The surface that this nanobody covers on thioredoxin-2 from Burkholderiales is made mostly of loops. They present a hydrophobic patch of tryptophan, phenylalanine, proline and leucine side chains, with several acidic residues alongside.

Target sequence: MTDFSTQTNPAAPDDRSWVVCLCAEWCGACREYRPLFEQVARAHAQFRFAWVDIEDHAELADEFDVETFPTLLIAGTDGTRFLGPLLPHAETLARLLGALQPAQPSAPEVATLLDALGREPAGFSVA

Starting nanobody: QVQLVETGGGLVQPGGSLRLSCTASGFTVSKIAMNWVRQAPGKGLEWLSGIYPGEGYTYYADSVKGRFTISRDNAKNTLYLQMNSLQPDDTAVYFCARIKFGSSGFTPAYWGQGTQVTVSS

Every effect reported here rests on a computed rating of a predicted interface, so neither structures nor outcomes are measured. Residues are numbered sequentially along each chain, not by an antibody scheme. Each variant is compared with the parent sequence, the best design up to that point.

## Variant 1: P53V

Problem: What happens when P53V replaces a proline in the binder's CDR2 with valine?

Solution: Computed binding goes down. Pro53 rests against target Pro85, and with valine the model cannot place the binder reliably. The proline ring may both fit this spot and hold the loop in shape.

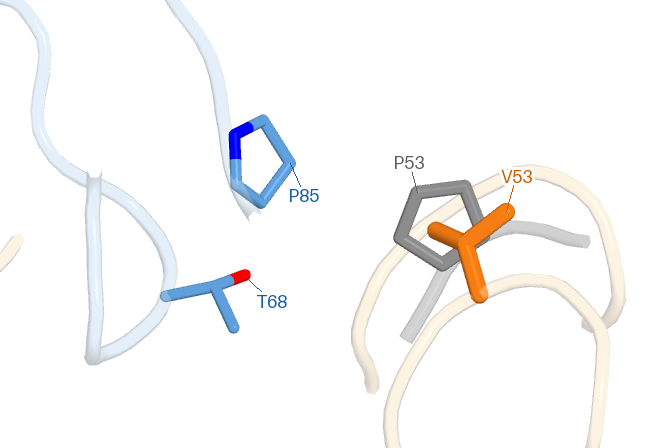
P53V is shown near target Thr68 and Pro85, with the old side chain gray, the new one orange and target residues blue. Each close-up shows one of several predicted models, with close polar atoms joined by dashes; some don't hold up in repeat predictions, and the text doesn't count them.

## Variant 2: S30E/A33F/S103F

Problem: How does the binder fare with S30E/A33F in CDR1 and S103F in CDR3?

Solution: It is predicted to bind worse, and its placement becomes uncertain. In the parent, Ser30 makes no lasting contact, Ala33 touches target Glu67, and Ser103 meets target Ala58 and hydrogen-bonds to target Asp62. The rings may crowd these sites, but no single mutation can be blamed.

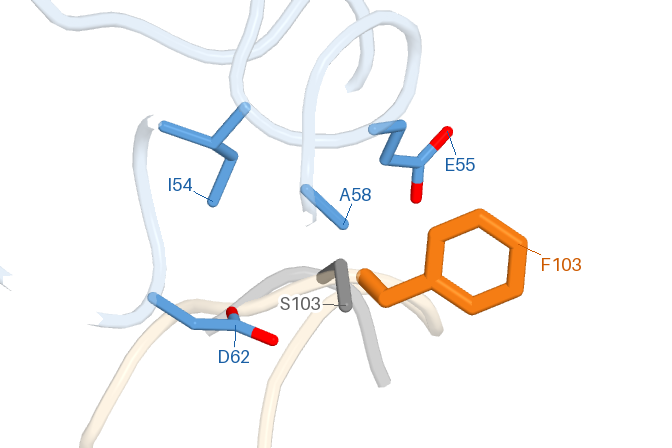
S103F is shown with target Ile54, Glu55, Ala58 and Asp62.

## Variant 3: Y52V

Problem: What does Y52V, exchanging a CDR2 ring for a short branched side chain, do?

Solution: It is expected to hurt. Tyr52 lies against target Thr68 and the stretch from Pro85 to Pro88, and hydrogen-bonds to the backbone of target Phe69. Valine yields no dependable complex, probably because it cannot span this patch.

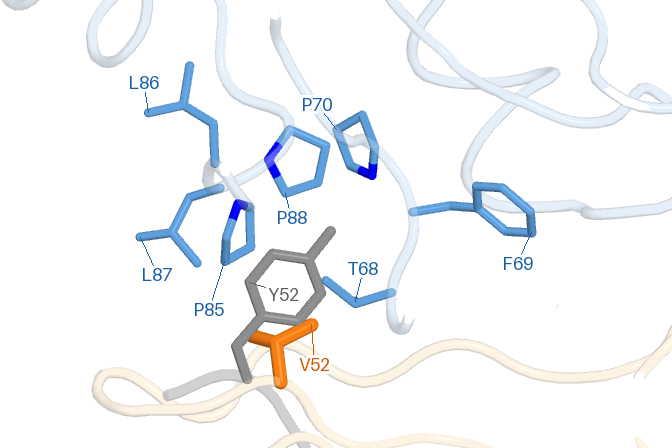
Y52V appears among target Thr68 to Pro70 and Pro85 to Pro88.

## Variant 4: I99V

Problem: Does removing one carbon from CDR3 with I99V matter?

Solution: Computed binding goes up, and I99V enters the parent sequence. Both side chains only graze target Val66 and Glu67, so the contacts do not explain the gain.

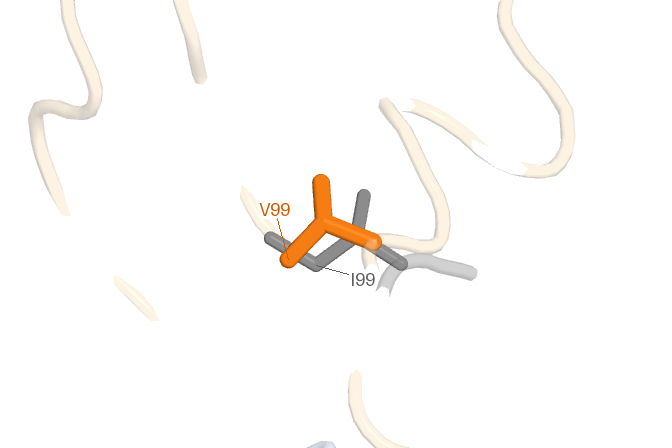
I99V is shown with no target residue near enough to draw.

## Variant 5: F101M

Problem: What follows when F101M puts a flexible hydrophobic chain in CDR3?

Solution: Predicted binding falls sharply, with no reliable placement. Phe101 nestles among target Trp26, Val66, Glu67 and Phe69, and its backbone hydrogen-bonds to that of Val66. Methionine probably lacks the flat, rigid surface that suits these aromatic neighbors.

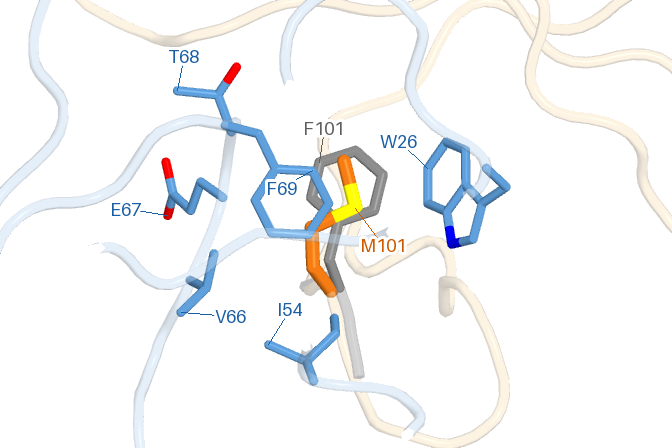
F101M is shown with target Trp26, Ile54 and Val66 to Phe69.

## Variant 6: Y57V

Problem: How does Y57V, at another CDR2 tyrosine, compare with the parent?

Solution: It is far inferior by the score. Tyr57 covers target Leu87 and Pro88, which valine may be too short to reach, although the new complex is too uncertain to show this.

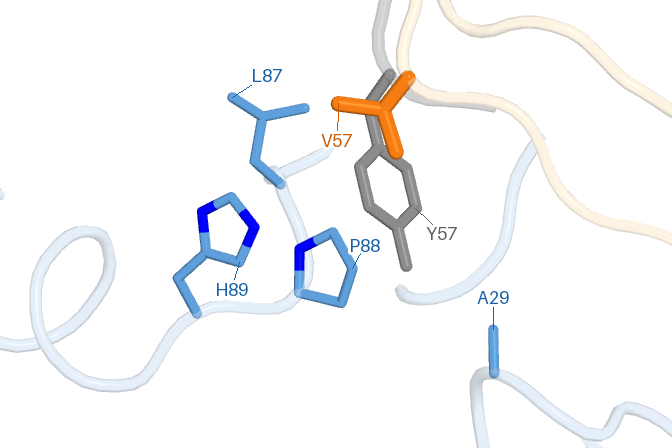
Y57V appears beside target Ala29, Leu87, Pro88 and His89.

## Variant 7: Y52L

Problem: Leucine is longer than valine, so what does Y52L do in CDR2?

Solution: It is predicted to diminish binding greatly. In this parent, Tyr52 contacts target Thr68 and Pro85 to Leu87 and hydrogen-bonds to the target backbone at Phe69, Pro70 and Leu86. Leucine gives no trustworthy arrangement, suggesting that hydrophobicity alone is insufficient.

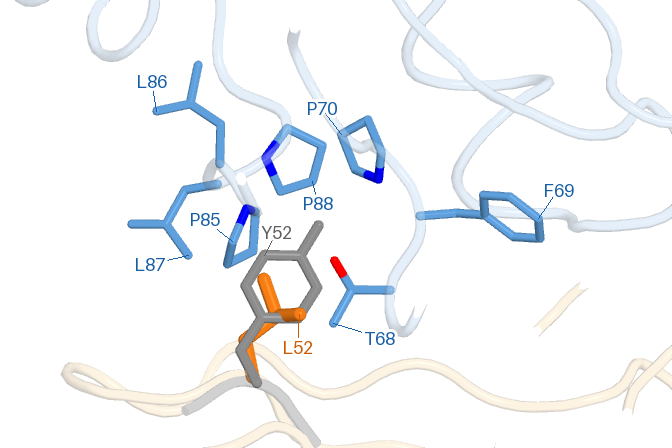
Y52L is shown with target Thr68 to Pro70 and Pro85 to Pro88.

## Variant 8: Y52F/S103Y

Problem: What if Y52F/S103Y removes a hydroxyl in CDR2 and adds a ring in CDR3?

Solution: The pair is predicted to boost binding, and both mutations are carried forward. Phe52 loses the hydrogen bonds but keeps the packing and now also leans on target Phe69. Tyr103 still touches target Ala58 and bonds through its backbone to target Asp62, but serine's side-chain bond is gone. This variant alone cannot assign the credit.

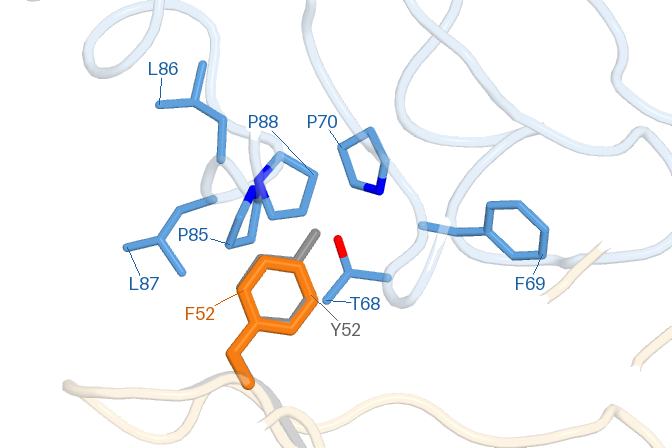
Y52F is drawn against target Thr68 to Pro70 and Pro85 to Pro88.

## Variant 9: F52Y

Problem: What happens when F52Y restores the hydroxyl while binder Tyr103 stays?

Solution: Computed binding drops steeply, and the model no longer settles on a complex. Phe52, with its packing from target Thr68 and Phe69 across to Leu87, thus appears responsible for the previous gain.

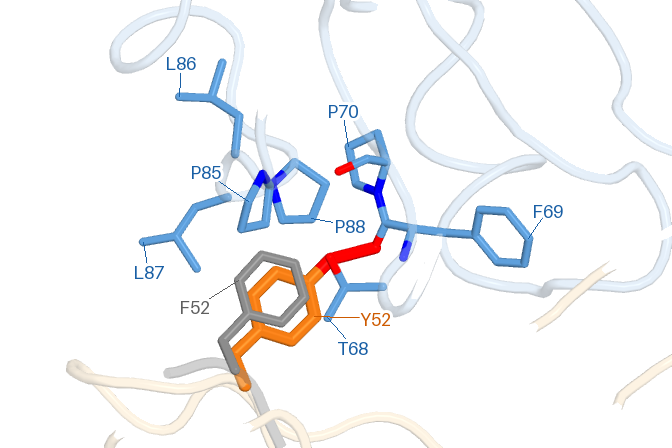
F52Y appears with target Thr68 to Pro70 and Pro85 to Pro88.

## Variant 10: P53N

Problem: How does a small polar residue, introduced by P53N, suit CDR2?

Solution: It is expected to hurt badly. Pro53 meets target Pro85, whereas asparagine leaves the binder's position unresolved. Since polar and nonpolar replacements both lose, proline's particular shape probably matters.

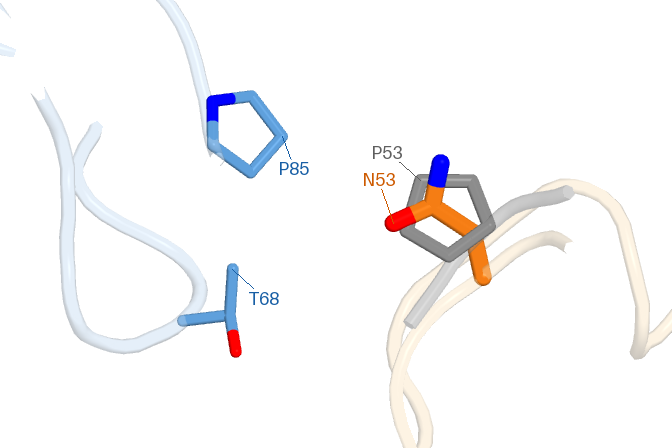
P53N is shown beside target Thr68 and Pro85.

## Variant 11: Y59R

Problem: What does a positive charge at the end of CDR2, from Y59R, bring?

Solution: The variant is predicted to bind worse. Tyr59 touches target Cys27, Ala29 and Phe69 and hydrogen-bonds to the Phe69 backbone. Arginine instead lies against target Trp26 and bonds to its backbone, and the binder shifts. Binder Ile32 and Ala33 gain contacts with target Glu67 and Thr68, respectively, but binder Trp47 leaves target Trp26, and binder Phe52 leaves target Thr68 and Pro85. Tyrosine may therefore help set the binder's orientation.

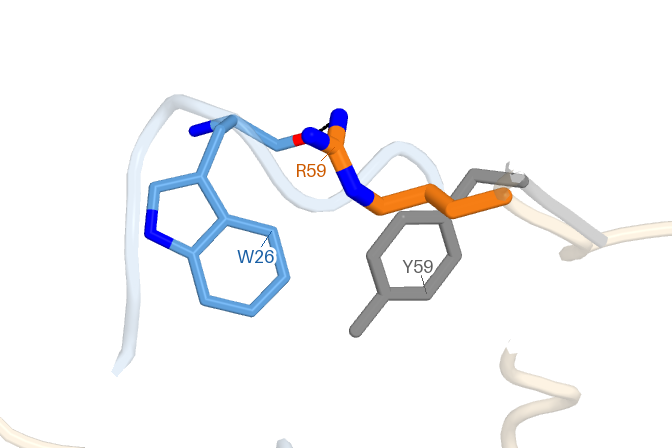
Y59R is shown near target Trp26, with the old binder laid onto the new pose.

## Variant 12: Y103S

Problem: What is the effect of Y103S, which returns serine to CDR3?

Solution: Computed binding goes up, making Y52F/I99V the parent sequence. Serine keeps the contact with target Ala58 and regains its side-chain hydrogen bond to target Asp62, a plausible source of the gain. This design also outranks variant 4 while differing only by Y52F, which isolates that mutation's benefit.

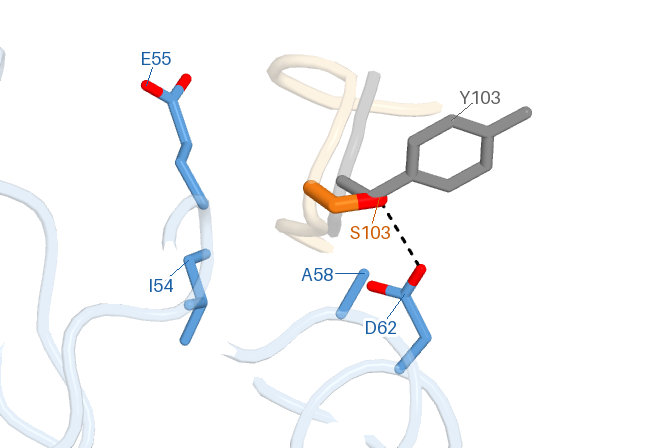
Y103S appears with target Ile54, Glu55, Ala58 and Asp62.

## Variant 13: I32A/A33I/F52Y

Problem: How does I32A/A33I/F52Y, swapping two CDR1 neighbors and restoring the CDR2 tyrosine, perform?

Solution: It is predicted to bind far worse and cannot be placed with confidence. Binder Ile32 has no stable contact, Ala33 sits against target Glu67, and Phe52 covers the hydrophobic patch. Added bulk at 33 and the hydroxyl at 52 may both contribute, but their effects cannot be separated.

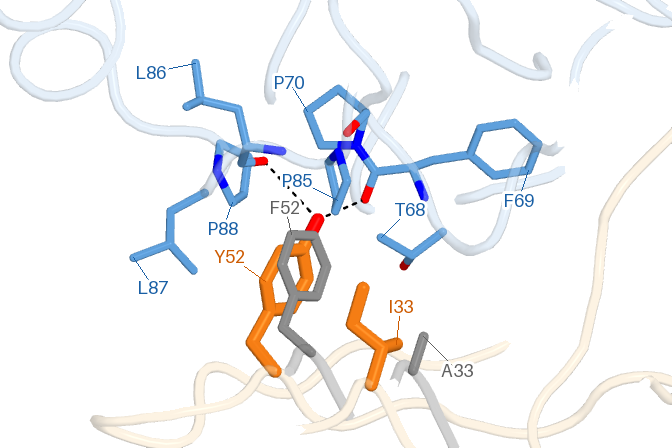
F52Y and A33I are shown with target Thr68 to Pro70 and Pro85 to Pro88.

## Variant 14: I32Y/F52Y/E55D

Problem: What about I32Y/F52Y/E55D, which adds tyrosines to CDR1 and CDR2 and shortens a CDR2 acid?

Solution: Computed binding goes down a long way. Tyr32 makes no lasting contact, Tyr52 trades packing on target Phe69 for hydrogen bonds to the target backbone at Phe69 and Leu86, and Asp55 settles against target Leu87. Elsewhere, binder Arg98 loses its packing and salt bridge with target Glu67. That loss may matter, but it cannot be traced to one mutation.

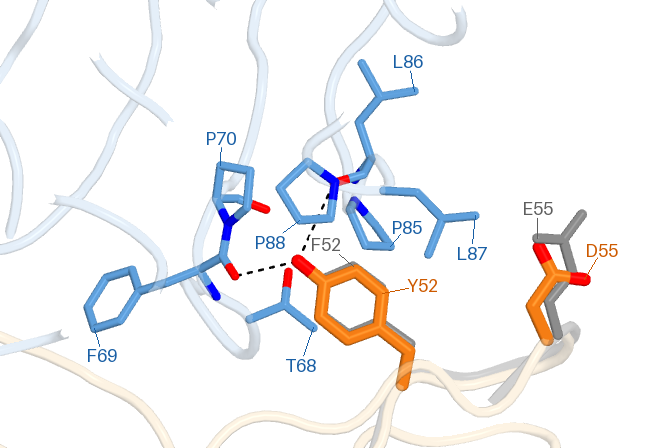
F52Y and E55D appear with target Thr68 to Pro70 and Pro85 to Pro88.

## Variant 15: E55D/S104R/P108A

Problem: What results from E55D/S104R/P108A, pairing the shorter acid with two CDR3 mutations?

Solution: The combination is expected to help, and all three join the parent sequence. Asp55 rests on target Leu87, which binder Glu55 only brushes. Positions 104 and 108 make no stable target contact before or after. Binder Arg98 loses packing on target Glu67, and binder Lys100 loses a hydrogen bond to the backbone of target Asp62, so the contacts do not clearly explain the gain.

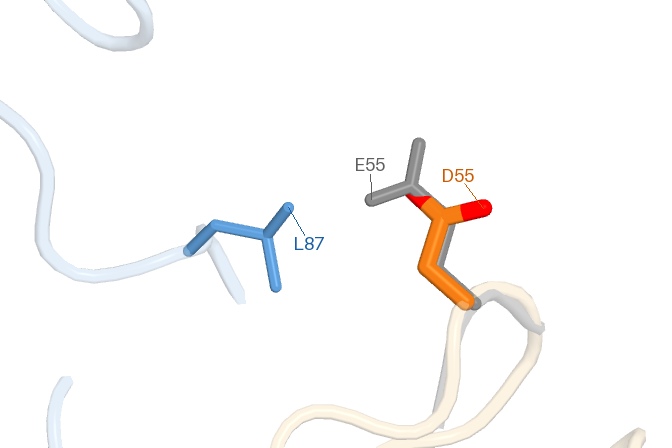
E55D is shown beside target Leu87.

## Variant 16: F52Y

Problem: In this new parent, what does F52Y alone do?

Solution: It is predicted to diminish binding. Tyr52 hydrogen-bonds to the target backbone at Phe69, Pro70 and Leu86 but gives up packing on Phe69. Those bonds may not repay the cost of stripping water from the hydroxyl.

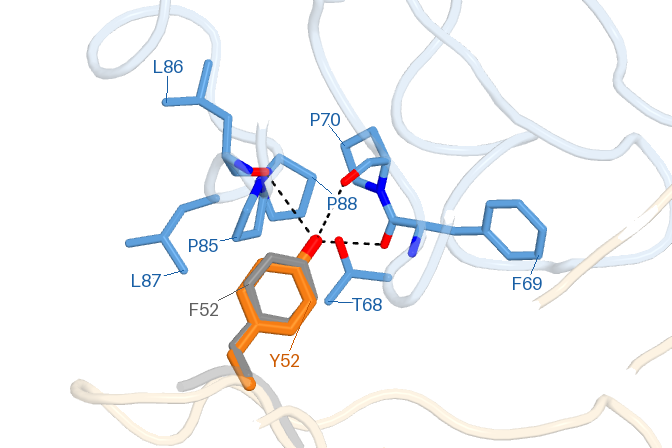
F52Y is drawn among target Thr68 to Pro70 and Pro85 to Pro88.

## What this target wants

The best design is variant 15, which carries Y52F/E55D/I99V/S104R/P108A. It is predicted to bind far better than the starting nanobody, with a confidently modelled interface.

Final sequence: QVQLVETGGGLVQPGGSLRLSCTASGFTVSKIAMNWVRQAPGKGLEWLSGIFPGDGYTYYADSVKGRFTISRDNAKNTLYLQMNSLQPDDTAVYFCARVKFGSRGFTAAYWGQGTQVTVSS

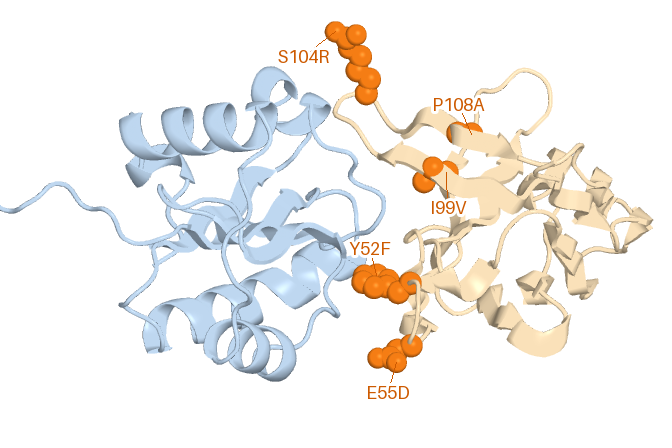
The final complex shows the target in pale blue and the binder in pale orange, with side chains that differ from the start as orange spheres.

The predictions favor aromatic binder residues across the hydrophobic loops: Phe52 against target Thr68, Phe69 and Pro85 to Leu87; Tyr57 on target Leu87 and Pro88; Tyr59 by target Cys27 and Ala29; and Phe101 against target Trp26 and Phe69. They also favor proline at 53, facing target Pro85, and a small hydrogen-bonding serine at 103, facing target Asp62. Valine is preferred to isoleucine at 99 for unclear reasons, while Asp55, Arg104 and Ala108 are supported only as a group.

Complementary charges surround this core in the model, although no variant tests them directly. Binder Arg98 and Lys100 pair with target Glu67 and Asp65, and the binder's framework Asp62 and Lys65 pair with target Arg31 and Glu32.

The predictions disfavor aliphatic replacements for the rings at 52, 57 and 101, arginine at 59, valine or asparagine at 53, and a bulky ring at 103. At 52 they prefer phenylalanine to tyrosine, even though tyrosine offers additional hydrogen bonds.